# Side-chain swaps in a minibinder against a YbaB/EbfC family protein

The starting design was a 67-residue minibinder, two helices joined by a short loop, lying against the helices of a YbaB/EbfC family DNA-binding protein from Microbacterium. All structures and effects described here were computed, not measured by experiment.

Target sequence: MSMESAADILMAIGAQLQRAQEVSVVAERLSDELARLRGVGETDEGEVSVTVDHNGLILDVALNDDALAQGGPHAAALVMQAMHRAIEDVQRKGQPLRDAILQPHLTPPLRTDLGDKLDELYDRIDRIDRRTQDDSQEER

Starting binder: PSEEEMIQLMLKLPKKINNILKKLVKIAKEVTKFDGEKRKKVDEYEKDVNEFNKKFEDLVRRVKKLA

In silico complex, binder last:
Amino acid sequence: MSMESAADILMAIGAQLQRAQEVSVVAERLSDELARLRGVGETDEGEVSVTVDHNGLILDVALNDDALAQGGPHAAALVMQAMHRAIEDVQRKGQPLRDAILQPHLTPPLRTDLGDKLDELYDRIDRIDRRTQDDSQEER
Amino acid sequence: PSEEEMIQLMLKLPKKINNILKKLVKIAKEVTKFDGEKRKKVDEYEKDVNEFNKKFEDLVRRVKKLA
């Protein structure tokens, strides 16, 4: 119930913060990996190939002669098809990384454990303050 | 752990907590920027992180007064 008990709670909080630091290192690494992802979409016959980054920003569009053979509207439709497939590809590749990054935020054991330990420490310190104040008044 | 070690830990923890949790929130916001439903959960987590940090800073001030 003394400073020794408060020290035990503080050491437990420190251990949880070290775990959070380890989670942070992993989240940063996964975020870097996500940022390097690319999605590629192609039309069925390979006429058009589109590459996007992890946000869906178009990085490259490649067309062969067959893509251009039937005029601009046909080429535009092929590009739209390839773009949709590229976005689907990068979303599929990125989903496991996004899920792994978000797991600590959607599972509150870090928040719950730290908050509970702080509330307990708060209560112990308030009890110490009351006893010290009461003892001083008694001696008077 | 000695009383001195406890005090040194109390002086270091608020900065470490703030740095770690802010970084996690920033990354989570980035990966949910186009997903409003998951972004709501990240915003709730950020609110809880801010409340935790405020409670912890207040606790550190109280412990410093006792030591």
């Amino acid at each position: 119930m003394s400073m020794e008990s408060a020290a035990d709670i503080l050491m437990a909080i420190g251990a949880q913060l070290q775990r959070a630091q380890e989670v942070s290192v992993v989240a940063e690494r996964l975020s870097d990996e996500l940022a390097r992802l690319r999605g590629v979409g192609e039309t069925d016959e390979g006429e058009v190939s589109v590459t996007v980054d992890h946000n869906g920003l178009i990085l490259d569009v490649a067309l062969n002669d067959d893509a251009l053979a039937q005029g601009g509207p046909h080429a535009a439709a092929l590009v739209m098809q390839a773009m949709h497939r590229a976005i689907e590809d990068v979303q599929r590749k990125g989903q496991p990384l996004r899920d792994a990054i978000l797991q600590p935020h959607l599972t509150p054991p870090l928040r719950t454990d730290l908050g509970d330990k702080l509330d307990e420490l708060y209560d112990r310190i308030d009890r110490i303050d009351r006893r010290t104040q009461d003892d001083s008044q008694e001696e008077r | 752990p000695s009383e001195e070690e406890m005090i040194q830990l109390m002086l270091k923890l608020p900065k470490k907590i703030n740095n770690i949790l802010k970084k996690l929130v920033k990354i989570a916001k980035e990966v949910t920027k186009f997903d409003g439903e998951k972004r709501k959960k990240v915003d709730e987590y950020e609110k809880d992180v801010n409340e935790f940090n405020k409670k912890f800073e207040d606790l550190v001030r109280r412990v410093k007064k006792l030591a």

The binder's first helix followed the target from Met3 to Glu28, mostly through nonpolar side chains, and reached target Ile101 and Leu102 near the loop. The second helix covered target Leu114, Leu118, Leu121 and Ile125, with salt bridges to target Asp99, Arg111, Asp119 and Asp126. Each design was made by swapping residues in the best binder so far, the parent, and was compared with it.

## M6I

M6I, early in the first helix, left predicted affinity essentially unchanged. Methionine had touched target Met3, Ala6, Ala7 and Leu10, while the shorter isoleucine kept only Met3 and Ala7. The extra reach apparently counted for little. Like any swap without a gain, this one was not kept.

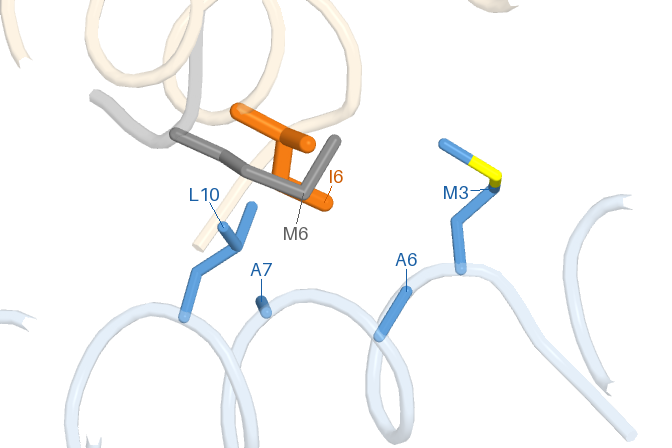
M6I, with the old side chain in gray, the new one in orange, and target Met3, Ala6, Ala7 and Leu10 in blue. In every panel, a dashed line is a polar contact in that particular model; only those that persist from model to model count as bonds in the text.

## A28I

The calculation was indifferent to A28I in the first helix. Isoleucine settled against target Leu102 and His105, which alanine had only grazed. Meanwhile, binder Tyr45 traded target His105 for Leu110, so the added bulk may have merely redistributed the packing.

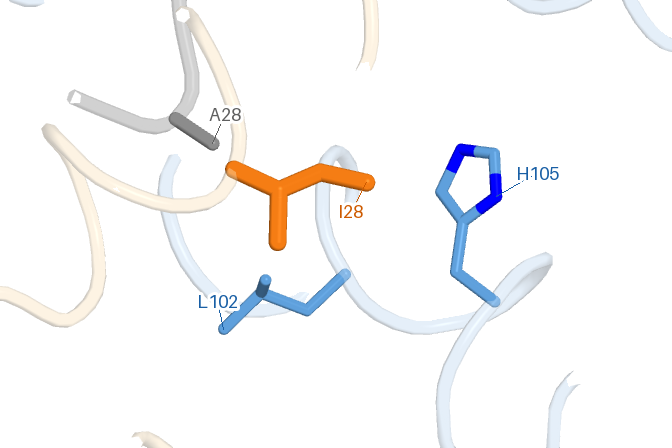
A28I beside target Leu102 and His105.

## F34V + R62Q

Predicted affinity decreased with F34V + R62Q. In the parent, loop residue Phe34 rested on target Asn55, while Arg62 in the second helix hydrogen-bonded to target Tyr122 and paired with Asp126. The variant could not be placed reliably on the target, so there were no new contacts to interpret, and neither swap could be blamed alone.

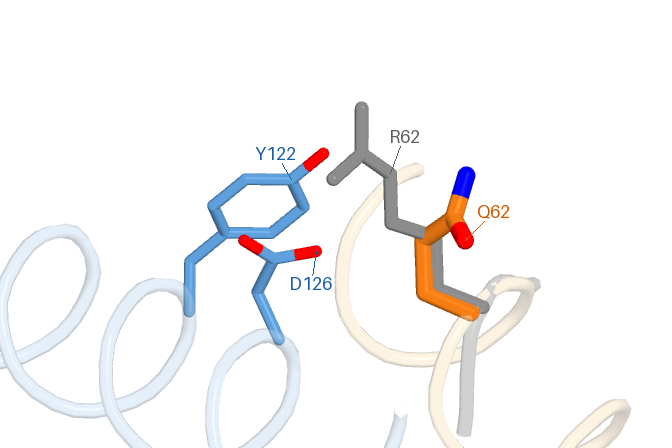
R62Q with target Tyr122 and Asp126.

## L66R

L66R, near the binder's C-terminus, brought neither a predicted gain nor a loss. Leucine had skimmed target Ile125 and Asp129. Arginine lay against Asp129 but formed no salt bridge despite the complementary charge, and binder Tyr45 lost contact with target His105.

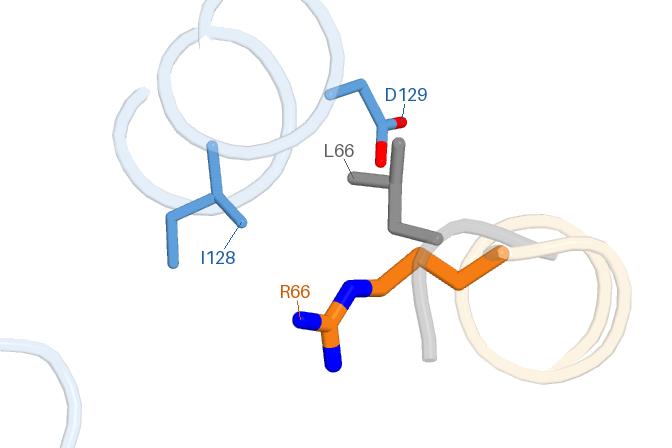
L66R near target Ile128 and Asp129, with the old binder laid onto the new pose.

## K23H

Predicted affinity held steady with K23H in the first helix. Lysine's salt bridge to target Glu28 became a hydrogen bond from histidine, and binder Val31 picked up target Leu34. A polar partner seemed sufficient for this glutamate.

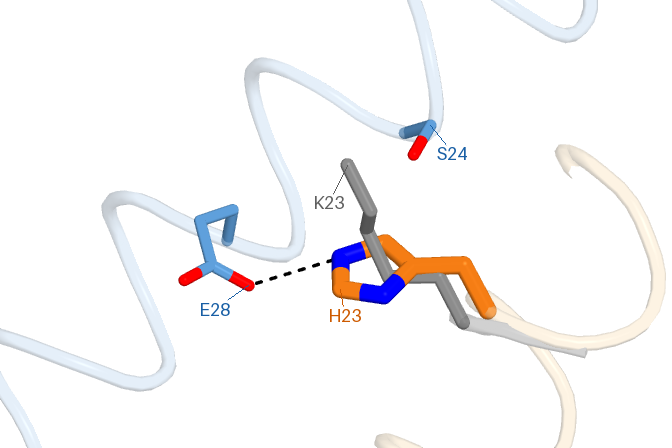
K23H with target Ser24 and Glu28.

## F52L

Predicted affinity increased with F52L, midway along the second helix, and this design became the parent. Both side chains contacted target Leu114 and Leu118, so the contacts did not explain the gain. Leucine may simply have fitted more comfortably in this particular setting.

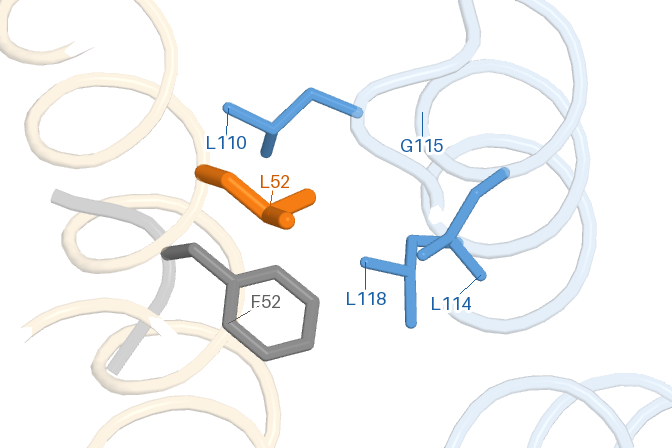
F52L among target Leu110, Leu114, Gly115 and Leu118.

## N18L

N18L, in the middle of the first helix, gave a large predicted gain and was carried forward. Asparagine had no consistent partner on the target, whereas leucine reached Leu114. Binder Pro14 also gained target Ile13 and Leu118, and binder Leu9 regained target Leu10. An amide is costly to bury without hydrogen bonds, so leucine probably suited this nonpolar surface better, and its greater preference for helices may have helped.

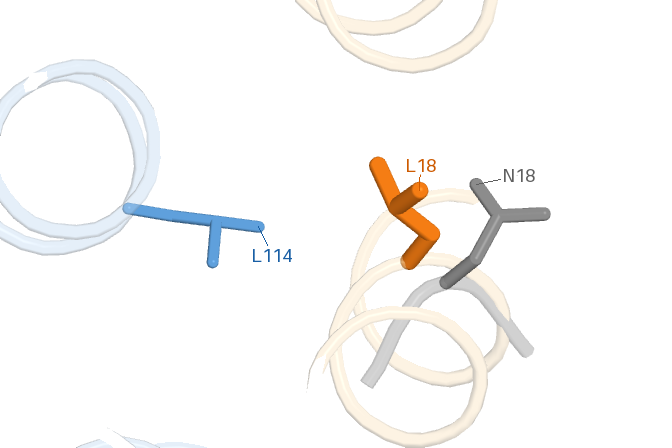
N18L beside target Leu114.

## P1L

P1L made no appreciable difference to predicted affinity. The N-terminal proline had no lasting target contact, and leucine only brushed target Met3. Binder Met10 gained target Ala6 and binder Val25 gained target His105, without evident benefit. Chain ends often fray, which may make this a poor anchor.

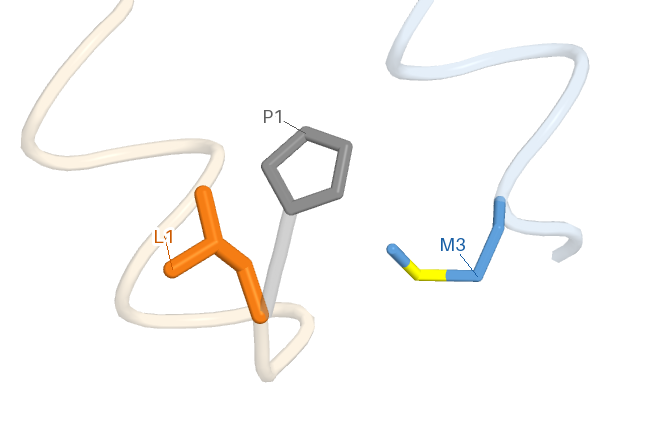
P1L near target Met3.

## F34Y

The loop swap F34Y was disfavored by the calculation. Tyrosine sat more closely against target Asn55 than phenylalanine did in this parent, so lost contact was not the explanation. The added hydroxyl may have been awkward to accommodate at the turn between the binder's helices.

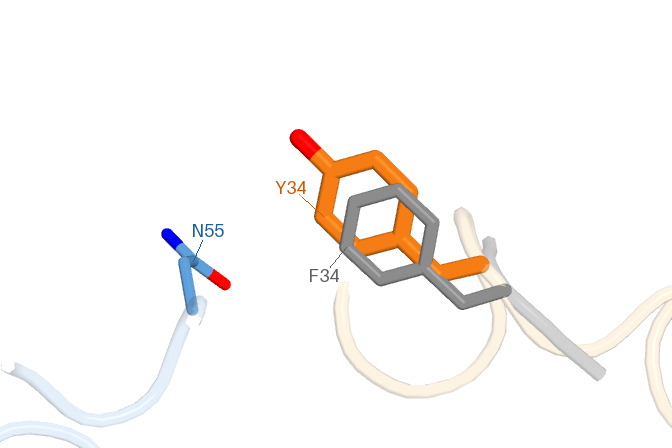
F34Y beside target Asn55.

## K38R + L66E

Together, K38R + L66E, at opposite ends of the second helix, were neutral in the calculation. Arg38 preserved the salt bridge to target Asp99 and added contact with Leu102. Glu66 gave up leucine's contacts with target Ile125, Ile128 and Asp129, as might be expected of an acid near an aspartate. The swaps may have offset each other, or both may have mattered little.

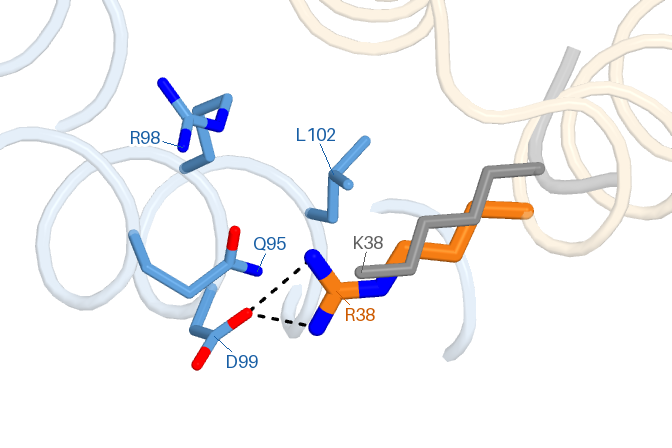
K38R with target Gln95, Arg98, Asp99 and Leu102.

## L21M + Y45D

Predicted affinity stayed level with L21M + Y45D, one swap in each helix. Met21 extended beyond target Leu110 to Arg111 and Leu114. Asp45 kept tyrosine's neighbors, adding a hydrogen bond to target His105 and a salt bridge to Arg111. Other first-helix contacts formed, but binder Met6 and Leu9 lost target Leu10. The new polar bonds may only have repaid the cost of taking those groups out of water.

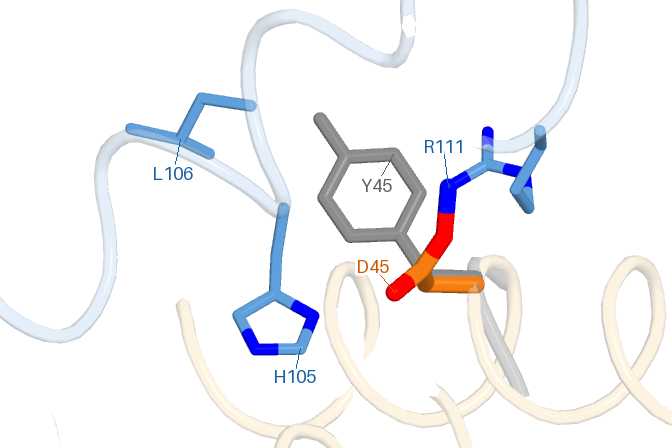
Y45D with target His105, Leu106 and Arg111.

## P14I + F56H

The calculation favored P14I + F56H, and both swaps passed into the parent. In the first helix, Ile14 kept proline's contacts with target Ile13 and Leu118 and added Leu114. In the second, His56 only grazed target Leu118, on which phenylalanine had rested. Binder Glu3 gained target Ile128 and binder Met10 gained target Ala6 and Ile9, while binder Leu66 lost target Asp129.

Proline lacks the backbone NH used in helical hydrogen bonding, so replacing it plausibly steadied the helix while enlarging the nonpolar face. Neither swap was tried alone, however, so the credit belonged to the pair.

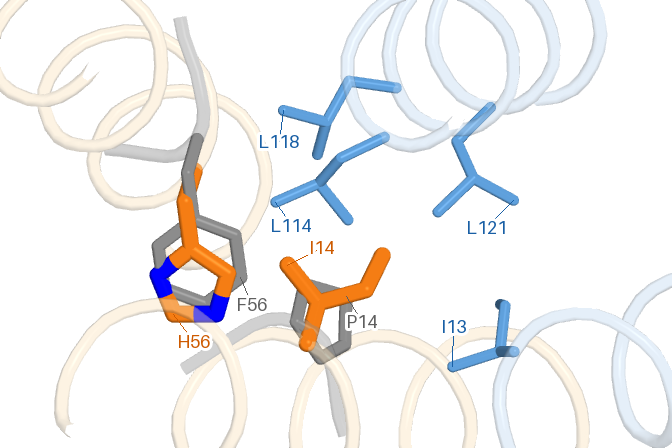
P14I + F56H among target Ile13, Leu114, Leu118 and Leu121.

## L9R + R62T

L9R + R62T produced no clear predicted change. Arg9 retained little of leucine's contact with target Leu10. Thr62 stayed against target Ile125 but lost arginine's salt bridges to Asp126 and Asp129. Binder Asp58 also let go of target Tyr122, while binder Leu66 recovered target Asp129. The polar links at this end appeared dispensable, perhaps because water competes well for them.

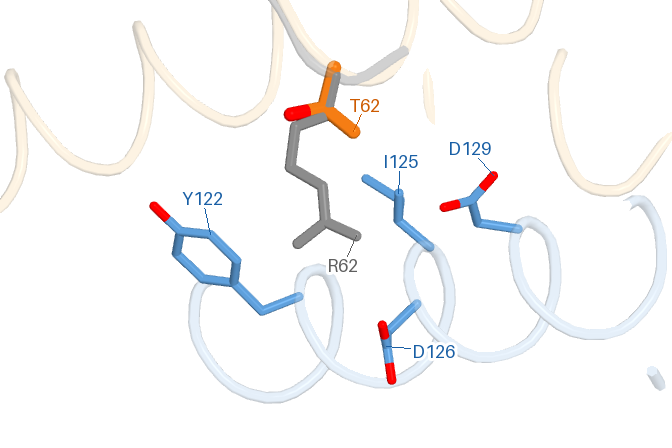
R62T with target Tyr122, Ile125, Asp126 and Asp129.

## R62V

On its own, R62V roughly matched the parent in predicted affinity. Valine lost the same salt bridges and scarcely reached target Ile125. Binder Asp58 again lost target Tyr122, and binder Leu66 exchanged target Ile128 for Asp129. This tolerance hinted that the earlier loss with F34V + R62Q arose in the loop, although both the parent and the replacement differed.

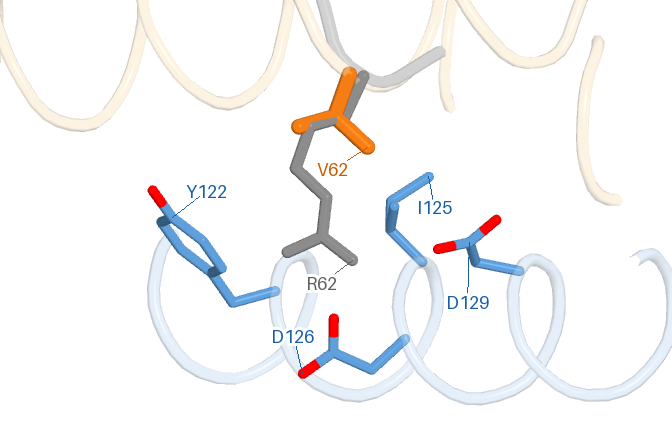
R62V beside target Tyr122, Ile125, Asp126 and Asp129.

## L9T

The first-helix swap L9T was neither favored nor disfavored. Threonine, which has a methyl group beside its hydroxyl, maintained contact with target Leu10. As with arginine in the earlier pair, the position seemed not to need a large hydrophobic residue.

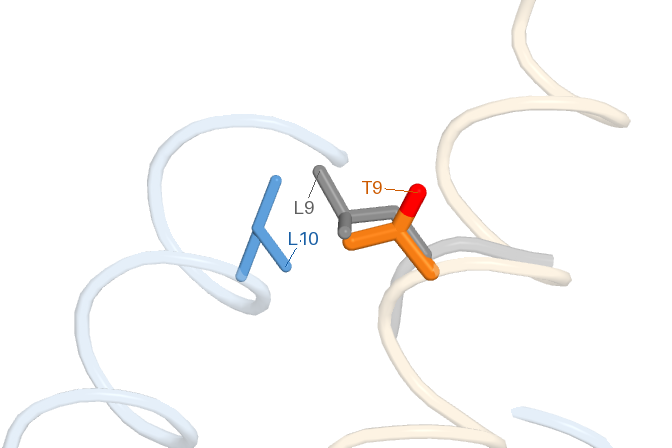
L9T beside target Leu10.

## L21I + L52F

With L21I + L52F, predicted affinity remained about the same. Ile21 left target Leu110 and only brushed Leu114, which binder Ile17 no longer touched. Phe52 kept target Arg111, Leu114 and Leu118 and added Gly115. Restoring phenylalanine thus did not undo the earlier gain: either leucine's advantage depended on its surroundings, which now included binder Ile14, Leu18 and His56, or L21I compensated.

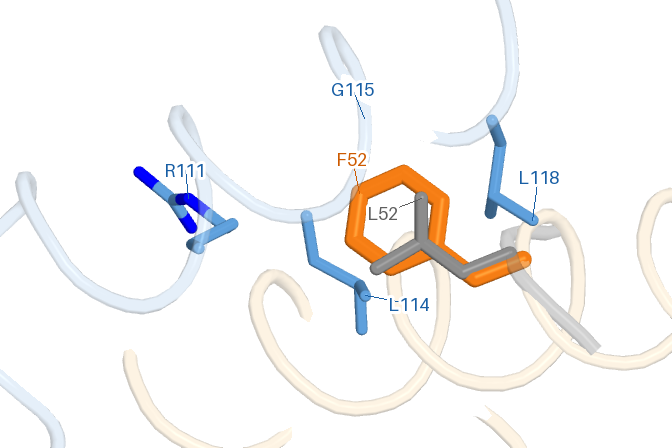
L52F among target Arg111, Leu114, Gly115 and Leu118.

## L24F + D58T

L24F + D58T came out even with the parent in the calculation. In the first helix, Phe24 kept target Val23 but traded Ser24 and His105 for Ala27, Ile101, Leu106 and Thr107. In the second, Thr58 lost aspartate's hydrogen bond to target Tyr122. Among other shifts, binder Asp35 formed a salt bridge to target Arg98, while binder Val31 and Thr32 lost target Leu102. The pair seemed to rearrange the interface without improving it.

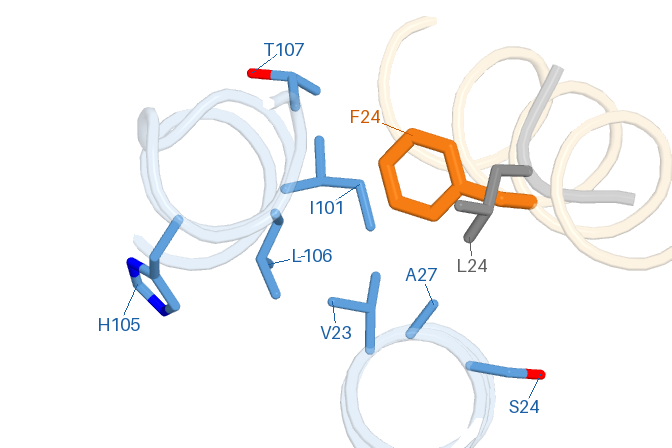
L24F with target Val23, Ser24, Ala27, Ile101, His105, Leu106 and Thr107.

## P1I + L59P

No predicted gain or loss followed P1I + L59P. Ile1 found no stable partner. Pro59 retained target Tyr122 but lost Leu118 and Leu121. Binder Leu18 and Leu52 lost target Leu114 and Leu118, respectively, while binder Lys55 and His56 closed on Leu118. That repacking may have compensated, but the contacts did not really explain why a proline was tolerated within the second helix.

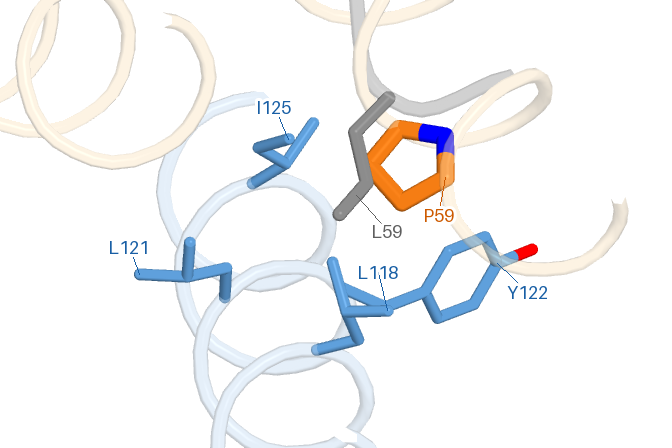
L59P with target Leu118, Leu121, Tyr122 and Ile125.

## The resulting design and what the target wants

The best design carried P14I + N18L + F52L + F56H. It showed a large predicted gain over the start, and its interface was modelled with confidence.

Final binder: PSEEEMIQLMLKLIKKILNILKKLVKIAKEVTKFDGEKRKKVDEYEKDVNELNKKHEDLVRRVKKLA

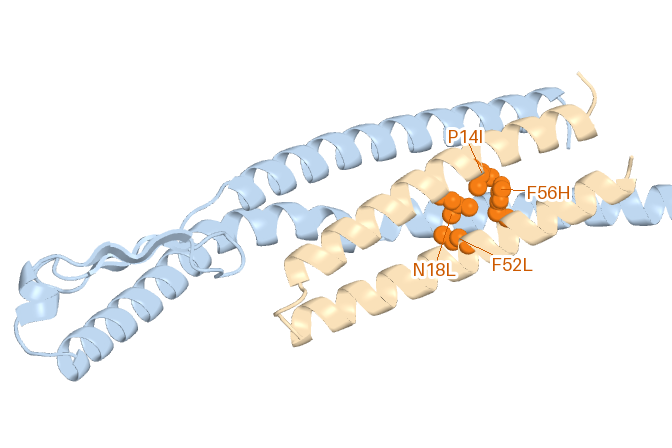
The final complex, with the target in pale blue, the binder in pale orange and the side chains changed from the start as orange spheres.

The predictions favored a continuous nonpolar face against target Ile13, Leu114 and Leu118, supplied by aliphatic side chains at binder positions 14, 18 and 52. Leu18 had the strongest support. Leu52 helped in the setting where it was introduced, and Ile14 was tested only alongside His56.

Around that center, binder Met10, Ile17, Ile20, Ile27 and Val31 extended the hydrophobic face, and binder Asp48 and Lys55 paired with target Arg111 and Asp119, though none of these was varied. Polar or basic residues at binder positions 23 and 38 suited target Glu28 and Asp99.

The calculation argued against replacing binder Phe34, since both designs that did so lost predicted affinity. It gave no reward for swaps at the chain ends or extra bulk at positions 24 and 28, and no clear penalty for removing the salt bridges of binder Arg62. What it favored most was replacing an unpartnered polar residue with a leucine that could reach the target's leucine-rich surface.